# Side-chain substitutions in a nanobody designed against Immunity protein 22

The target was Immunity protein 22 from *Tistrella mobilis*, or possibly one domain of it: MTIKPRSVSVWVGDFGSEEAMTRYFEEDFTEDGDAIPSPFQATFHIDYDPYKFEADIFKGTSDIARALDDASYSEYYADDVKRSLSIIGEANTICIIFDCDPPQKKKDAYLTHILYKRI

The starting design was this nanobody (VHH): QVQLVESGGGLVQAGGSLRLSCAASGFTFSFFSIAWYRQAPGKEREWVAAILSSSGSTKYADSVKGRFTISRDNAKNTVYLQMNSLKPEDTAVYYCYVPGSGSYWGQGTQVTVSA

A model of the two together, with the target as the first chain:
Amino acid sequence: MTIKPRSVSVWVGDFGSEEAMTRYFEEDFTEDGDAIPSPFQATFHIDYDPYKFEADIFKGTSDIARALDDASYSEYYADDVKRSLSIIGEANTICIIFDCDPPQKKKDAYLTHILYKRI
Amino acid sequence: QVQLVESGGGLVQAGGSLRLSCAASGFTFSFFSIAWYRQAPGKEREWVAAILSSSGSTKYADSVKGRFTISRDNAKNTVYLQMNSLKPEDTAVYYCYVPGSGSYWGQGTQVTVSA
Repeated sequence: MTIKPRSVSVWVGDFGSEEAMTRYFEEDFTEDGDAIPSPFQATFHIDYDPYKFEADIFKGTSDIARALDDASYSEYYADDVKRSLSIIGEANTICIIFDCDPPQKKKDAYLTHILYKRI
Repeated sequence: QVQLVESGGGLVQAGGSLRLSCAASGFTFSFFSIAWYRQAPGKEREWVAAILSSSGSTKYADSVKGRFTISRDNAKNTVYLQMNSLKPEDTAVYYCYVPGSGSYWGQGTQVTVSA
């Protein structure tokens, strides 16, 4: 049984490589096994369910817009994201998180939070 | 749904080796660091090793360093724990773990090391 999420948050931005993007979202561990927040989590003060997280890197903004049609539950938010992308300009990365509280901070050097929507 | 399924446990004599596997599904495996924990009877669950998704960088608890090796195969969505030079104190149920708001654990696989 698949339950529709209650909300969606979307960030877009730019990374120099897939490895750089992955490292930005990556948690680490201390020598005692305690989790160290990823740069993403530390910046936006966000905690999320791995099942409800999607991210990918593309060549540019038009590729993101095209890929949105295939994103999970995209019928609920794709048009909103495309409108925001037309304002933001160039981006190569999108991150989508369902059922997560909206961040307080809007952007850092890599990502801008462009949408929170109850769906 | 996030699923983590451990396998490869069993009975082995001290000094022997086992290779554990953790098959993962329901999330984008390449974005998440994975850890192994273990729990011996009557003891709290303890961290054993972790592997980062991007670099393959690894970390180990002091008690297993030099004897255990964690690795991952992102194409197969699988993490491995190669356990060499096993000791009776390594006897435990071994769990894989993915951090996050849900904090997902596998069901565990039993490792028993006899003297």

Residues are numbered sequentially along each chain, without an antibody numbering scheme. All structures and binding effects were computed by structure prediction, and none was measured.

The target site comprised a helix bearing Met21, Thr22, Arg23 and Phe25, an acidic stretch from Glu26 to Asp32 containing Phe29, and a loop from Asp47 to Tyr51 leading to Phe53 and Ala55. The nanobody's CDR2 faced the helix and acidic stretch, CDR3 mainly faced the loop, and CDR1 spanned all three. Each step substituted binder residues in the parent sequence, the best design up to that point.

## Phe31Leu/Lys59Trp

Phe31 in CDR1 lay against target Met21, Thr22, Phe25, Phe53 and Ala55. Lys59 in CDR2 formed a salt bridge with target Asp28 and a hydrogen bond to the Phe29 backbone. Predicted affinity decreased, and the variant could not be placed reliably. Tryptophan cannot form that salt bridge, a plausible cost, although the substitutions were not separated here.

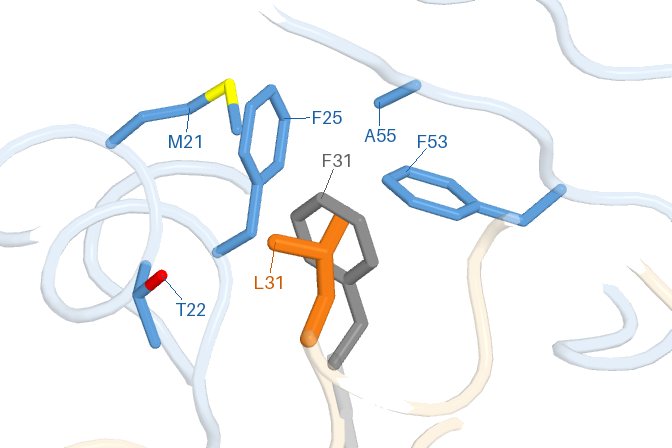
Phe31Leu beside target Met21, Thr22, Phe25, Phe53 and Ala55, with the old side chain gray, the new one orange and target residues blue. Dashes in these pictures mark polar contacts in a single prediction; some don't hold up in repeat predictions, and the text doesn't count them.

## Phe27Pro/Lys59Ser

Phe27 in CDR1 rested on target Pro50, while Lys59 paired with Asp28. This step sharply decreased predicted affinity and left the binding mode uncertain. It removed both an aromatic ring and a positive charge facing an acidic surface, and either loss could have mattered.

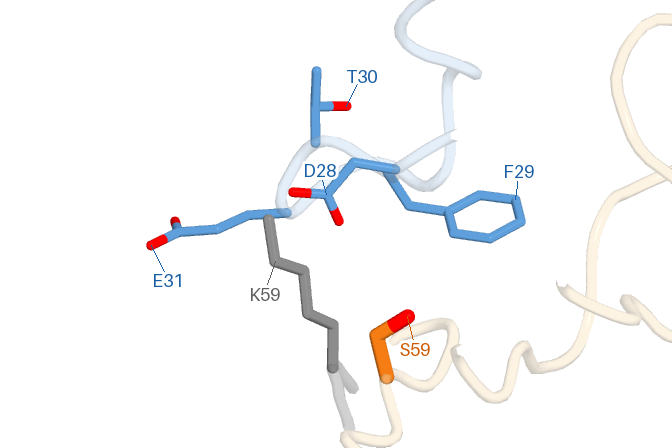
Lys59Ser near target Asp28, Phe29, Thr30 and Glu31.

## Phe31Ala/Ser101Gly

Phe31 covered the patch around target Phe25 and Phe53, and Ser101 in CDR3 hydrogen-bonded to Asp47, Tyr48 and Asp49, largely through backbone atoms. Predicted affinity decreased, with no dependable model of the complex. Alanine may have left the patch underfilled, or glycine may have loosened CDR3.

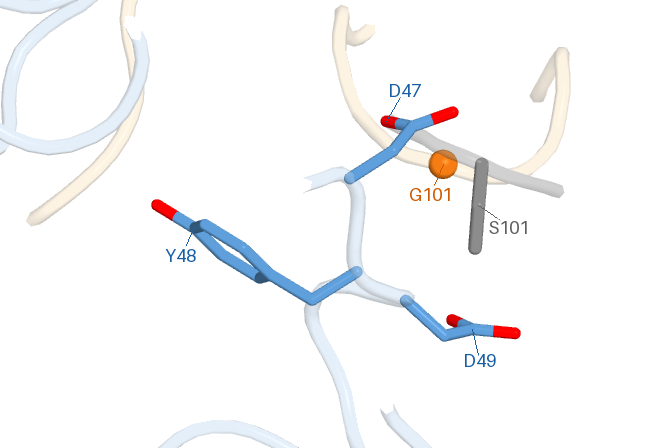
Ser101Gly beside target Asp47, Tyr48 and Asp49.

## Ser33His/Ser54Arg

Ser33 in CDR1 bonded to the backbone of target Glu27 and touched Phe29. Ser54 in CDR2 sat against Thr22 and Arg23 and hydrogen-bonded to Glu26. A large decrease in predicted affinity followed, and the orientation was unresolved. Both replacements may have been too bulky for these close polar contacts.

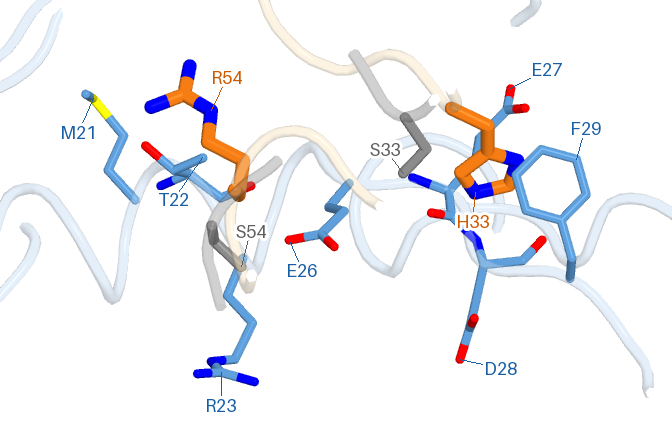
Ser33His/Ser54Arg, superimposed on the parent pose, near target Thr22, Arg23, Glu26, Glu27 and Phe29.

## Ser30Pro/Ser33Asn

Ser30 in CDR1 only grazed target Thr22, whereas Ser33 held the Glu27 backbone. Predicted affinity decreased steeply, and no trustworthy pose emerged. Proline may have distorted CDR1, or asparagine may have been too long to reproduce the serine's bond.

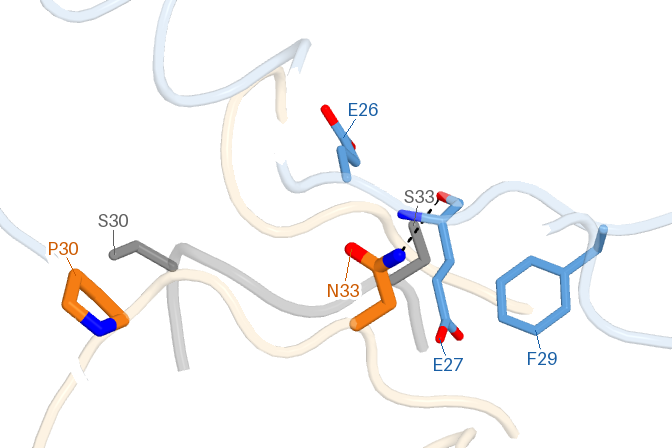
Ser30Pro/Ser33Asn with target Glu26, Glu27 and Phe29.

## Gly26Met

Gly26 in CDR1 made marginal contact with target Tyr51. Methionine decreased predicted affinity and gave no reliable placement. So slight a contact explains little, though the loop may have needed glycine's conformational freedom.

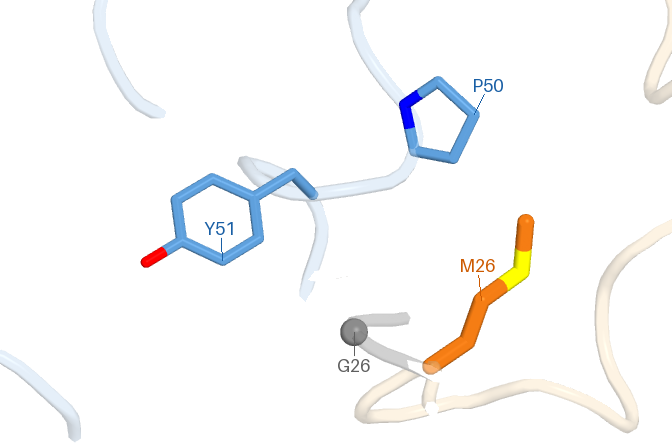
Gly26Met, superimposed on the parent pose, beside target Pro50 and Tyr51.

## Ser33Asp/Gly100Leu

Ser33 adjoined target Glu27 and Phe29, and Gly100 in CDR3 brushed Asp47, Tyr48 and Pro50. The pair greatly decreased predicted affinity, leaving the complex poorly defined. Aspartate would bring negative charge to an already acidic region, and leucine might crowd the loop. The starting design remained the parent sequence.

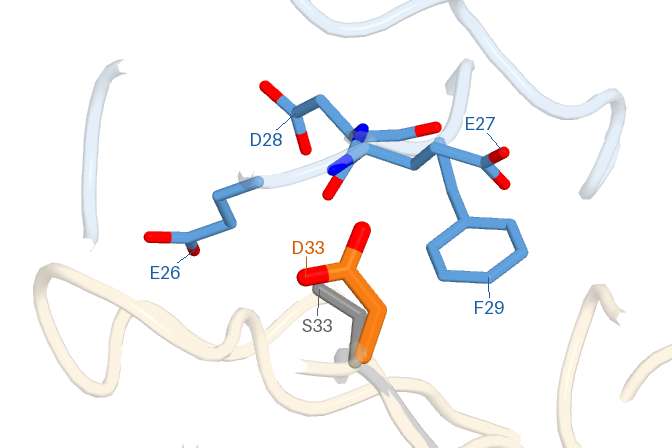
Ser33Asp, superimposed on the parent pose, near target Glu26, Glu27, Asp28 and Phe29.

## Ala35Pro/Ser53Asn

Binder Ala35 in CDR1 touched target Phe29, and Ser53 in CDR2 bonded through its backbone to Glu26. Predicted affinity increased, and both substitutions were carried forward.

Pro35 and Asn53 kept their predecessors' contacts. Ser33 exchanged its bond to the Glu27 backbone for one to Glu26, while binder Phe32 lost contact with target Tyr48 and binder Trp47 with target Glu31. These shifts do not clearly explain the gain. Proline might have fitted Phe29 more snugly, or asparagine might have suited the CDR2 turn.

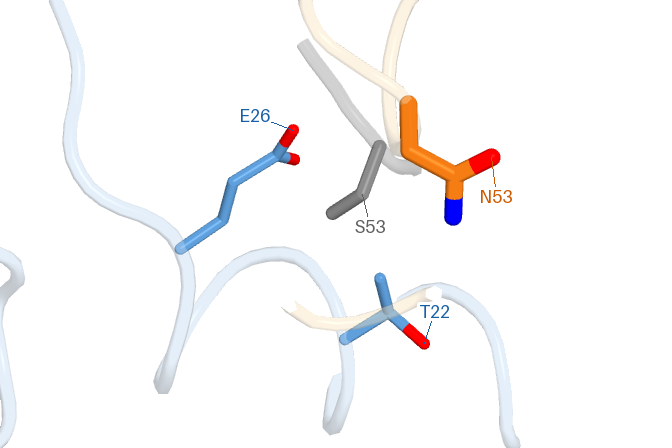
Ser53Asn beside target Thr22 and Glu26.

## Asn53Lys

Asn53 reached target Glu26 through its backbone. With lysine, predicted affinity decreased and the pose became uncertain. Positive charge near the acidic stretch was therefore not sufficient, perhaps because this position mainly served to shape the turn.

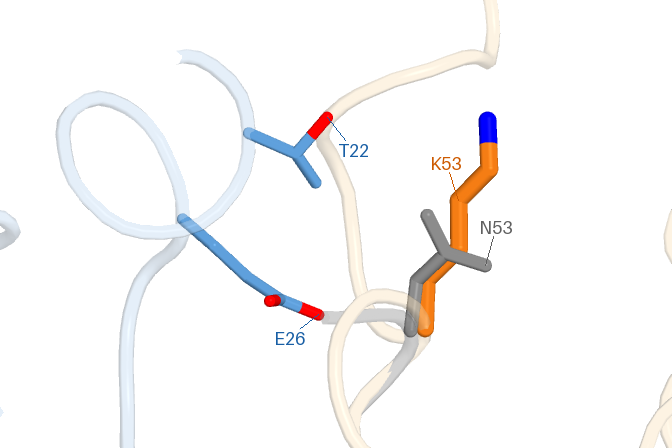
Asn53Lys near target Thr22 and Glu26.

## Asn53Ser/Gly102Tyr

Asn53 bonded to target Glu26, and Gly102 in CDR3 lightly touched Asp49. The result was a large decrease in predicted affinity, without a credible pose. Serine had supported the same bond in the starting design, casting suspicion on the bulky tyrosine, but the reversion may also have contributed.

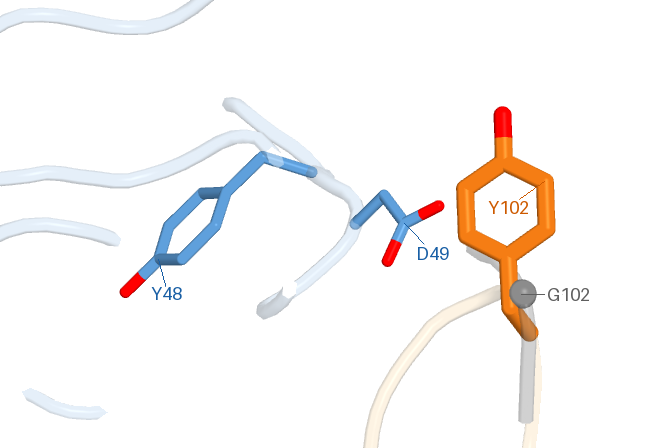
Gly102Tyr beside target Tyr48 and Asp49.

## Phe27Ala/Thr28Arg

In CDR1, Phe27 covered target Pro50 and Thr28 skimmed Phe53. Predicted affinity decreased markedly, and the nanobody's position was unresolved. Aromatic rings stack well on proline, so truncating Phe27 was a plausible cause, though arginine's effect could not be separated.

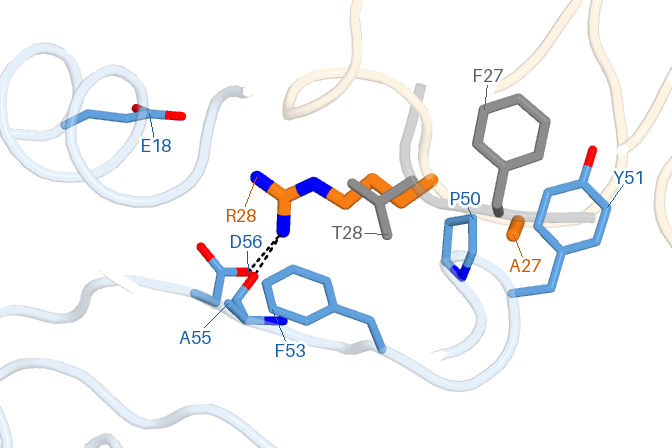
Phe27Ala/Thr28Arg near target Pro50, Tyr51, Phe53 and Ala55.

## Phe31Leu

Phe31 still contacted target Met21, Thr22, Phe25, Phe53 and Ala55. Leucine, now introduced alone, increased predicted affinity and entered the parent sequence.

Leu31 touched only Thr22, Phe53 and Ala55, but Ser33 regained its bond to the Glu27 backbone and Lys59 gained contact with target Glu31. A smaller hydrophobic side chain may have let the neighboring residues seat better. This suggested that Lys59Trp had caused the decrease in the first step, although the parent sequence had since changed.

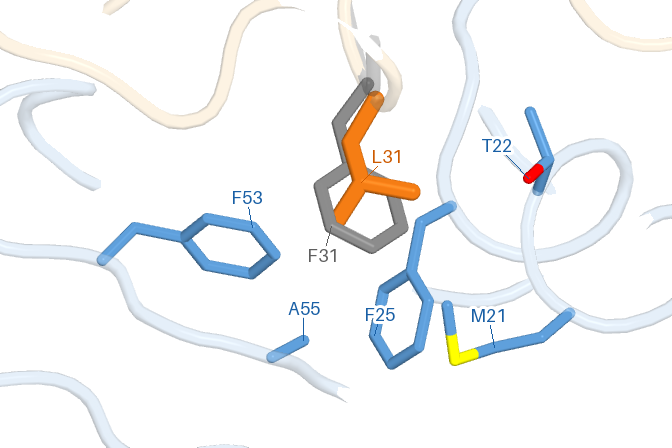
Phe31Leu against target Met21, Thr22, Phe25, Phe53 and Ala55.

## Leu52Arg/Ser101Ala

Leu52 in CDR2 lay against target Glu26 and Asp28, while Ser101 bonded to the backbones of Tyr48 and Asp49. Predicted affinity increased, and the pair was retained.

Arg52 preserved leucine's contacts, formed a salt bridge with Asp28 and hydrogen-bonded to the backbones of Arg23, Glu26 and Glu27. Its guanidinium group, a positively charged donor of several hydrogen bonds, suited this acidic surface. Ala101 lost the Asp49 bond but kept the backbone pairing with Tyr48 and nestled against both residues. Leu31 also reached Phe25. Arginine offers the readier explanation, but neither substitution was tested alone.

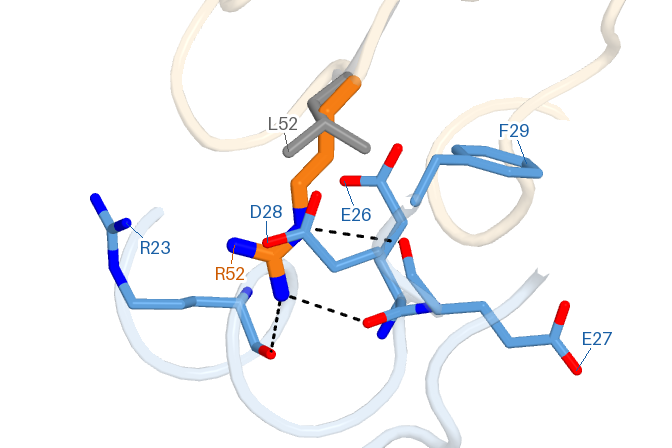
Leu52Arg among target Arg23, Glu26, Glu27, Asp28 and Phe29.

## Phe27Met/Pro99Leu

Phe27 rested on target Pro50, and Pro99 in CDR3 now only grazed Glu27 and Pro50. Predicted affinity decreased sharply. Met27 touched Pro50 and Tyr51, and Leu99 reached target Phe29 and Ala35. These added contacts may have failed to compensate for losing the aromatic ring or proline's rigidity.

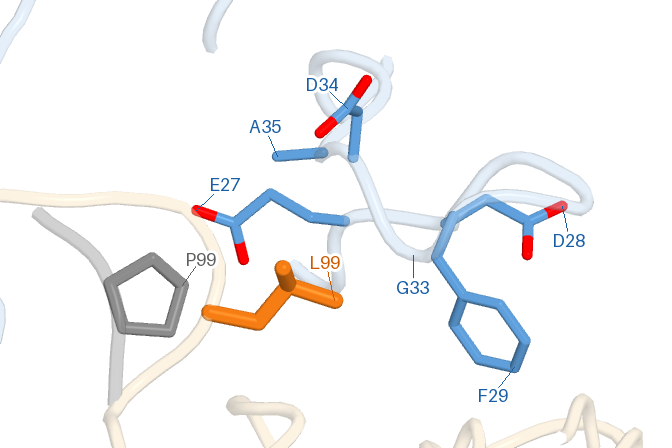
Pro99Leu near target Glu27, Phe29 and Ala35.

## Leu31Phe/Gly100Ser

Leu31 contacted target Thr22, Phe25 and Phe53, while Gly100 skirted Asp47, Tyr48 and Pro50. This step brought a large decrease in predicted affinity. Phe31 recovered Met21 and Ala55, Ser100 pressed on Pro50, and Ala101 traded contact with Asp49 for Asp47. The reversion probably undid leucine's benefit, and a side chain at position 100 may have displaced CDR3.

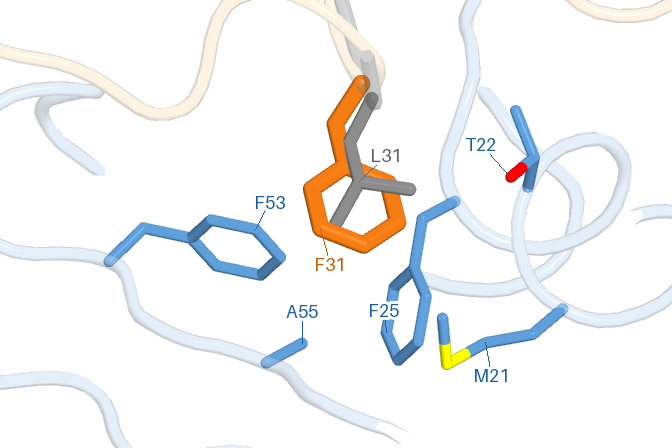
Leu31Phe beside target Met21, Thr22, Phe25, Phe53 and Ala55.

## Thr28Ile/Asn53Asp

Binder Thr28 lightly touched target Phe53, Glu54 and Ala55, and binder Asn53 bonded to Glu26. Predicted affinity decreased substantially, with no reliable structure to inspect. Repulsion between aspartate and Glu26 was plausible, but isoleucine could also have been responsible.

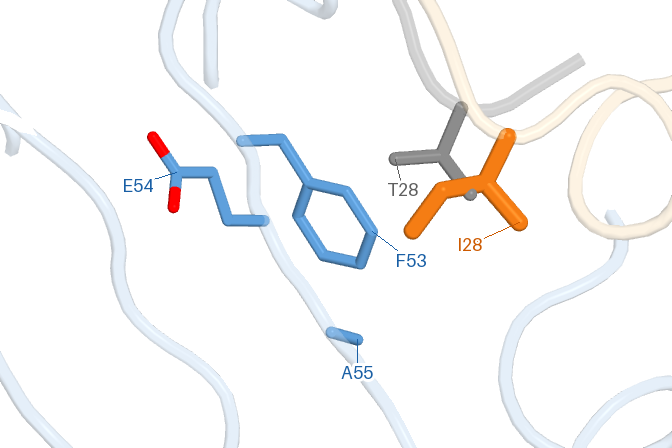
Thr28Ile near target Phe53, Glu54 and Ala55.

## Ser54Asn

Ser54 sat against target Thr22 and Arg23, bonding to Glu26 through both backbone and side chain. Asparagine alone greatly decreased predicted affinity and left the pose in doubt. Although also polar, it probably could not match the short reach of the serine hydroxyl in this space.

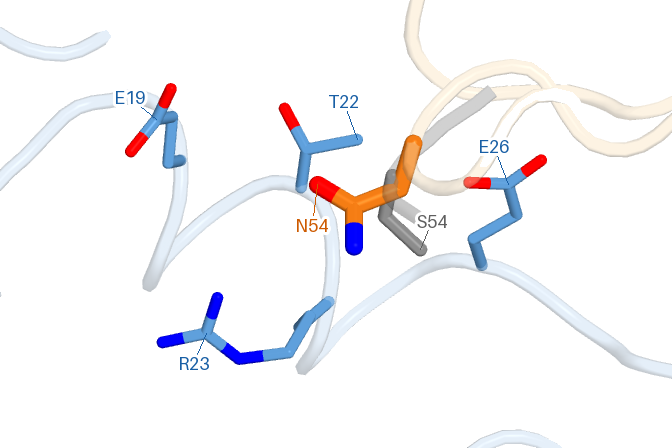
Ser54Asn beside target Glu19, Thr22, Arg23 and Glu26.

## Leu31Glu/Ser54Asp

Leu31 lay on target Phe25 and Phe53, and Ser54 held Glu26. Predicted affinity decreased steeply, and no dependable arrangement was found. Glutamate would place a charge on a hydrophobic patch, while aspartate would confront Glu26 with another carboxylate. Either could have been costly.

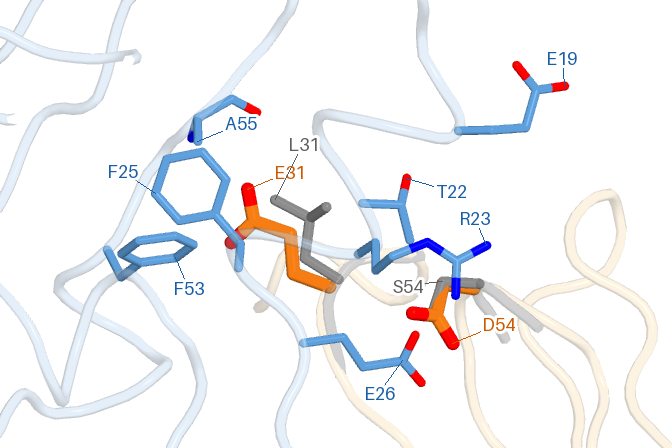
Leu31Glu/Ser54Asp, superimposed on the parent pose, near target Thr22, Arg23, Phe25, Glu26 and Phe53.

## Pro99Ile

Pro99 made only faint contact with target Glu27 and Pro50. Isoleucine caused a large decrease in predicted affinity.

Ile99 touched target Glu27 and Ala35, but the surrounding interface shifted. Binder Phe27 moved from Pro50 to Tyr51, Ser33 lost its bond to Glu27, and Ala101 lost its backbone pairing with Tyr48. New contacts of Ala101 with Pro50 and Tyr104 with Tyr51 did not compensate. Proline probably held CDR3 in shape, consistent with the earlier leucine variant.

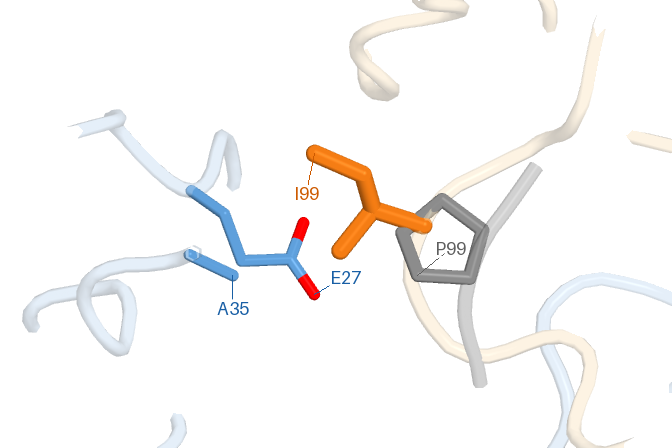
Pro99Ile beside target Glu27 and Ala35.

## The final design and the target's preferences

The best design overall carried Phe31Leu/Ala35Pro/Leu52Arg/Ser53Asn/Ser101Ala: QVQLVESGGGLVQAGGSLRLSCAASGFTFSLFSIPWYRQAPGKEREWVAAIRNSSGSTKYADSVKGRFTISRDNAKNTVYLQMNSLKPEDTAVYYCYVPGAGSYWGQGTQVTVSA

Its predicted affinity was far higher than that of the starting design, and its interface was modelled with confidence.

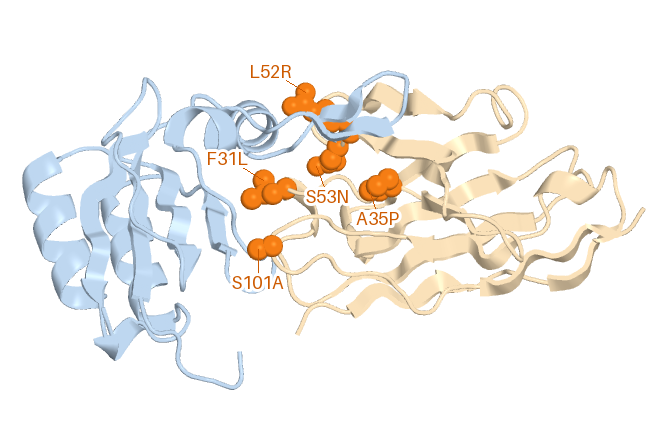
The final complex, with the target pale blue, the binder pale orange and side chains that differ from the start as orange spheres.

Along the acidic stretch, the predictions favored well-placed positive charges and short hydrogen-bond donors. Binder Arg52 paired with target Asp28, Lys59 now paired with Glu31, and Ser33, Ser54 and the Asn53 backbone converged on Glu26.

Hydrophobic contacts favored fit over size. Leucine was preferred to phenylalanine at binder position 31, against target Phe25 and Phe53. Binder Phe27, Phe32, Val98 and Tyr104 surrounded target Pro50, while Pro35 and Ala50 met Phe29. In CDR3, the predictions favored keeping Pro99 and small residues at positions 100 to 102, with Ala101 paired to the Tyr48 backbone.

The predictions disfavored lysine at binder position 53 and replacement of Gly26, Ser54 or Pro99. On the weaker evidence of paired substitutions, they also argued against enlarging Ser33, removing Phe27 or Lys59, and adding acidic side chains to this already acidic interface.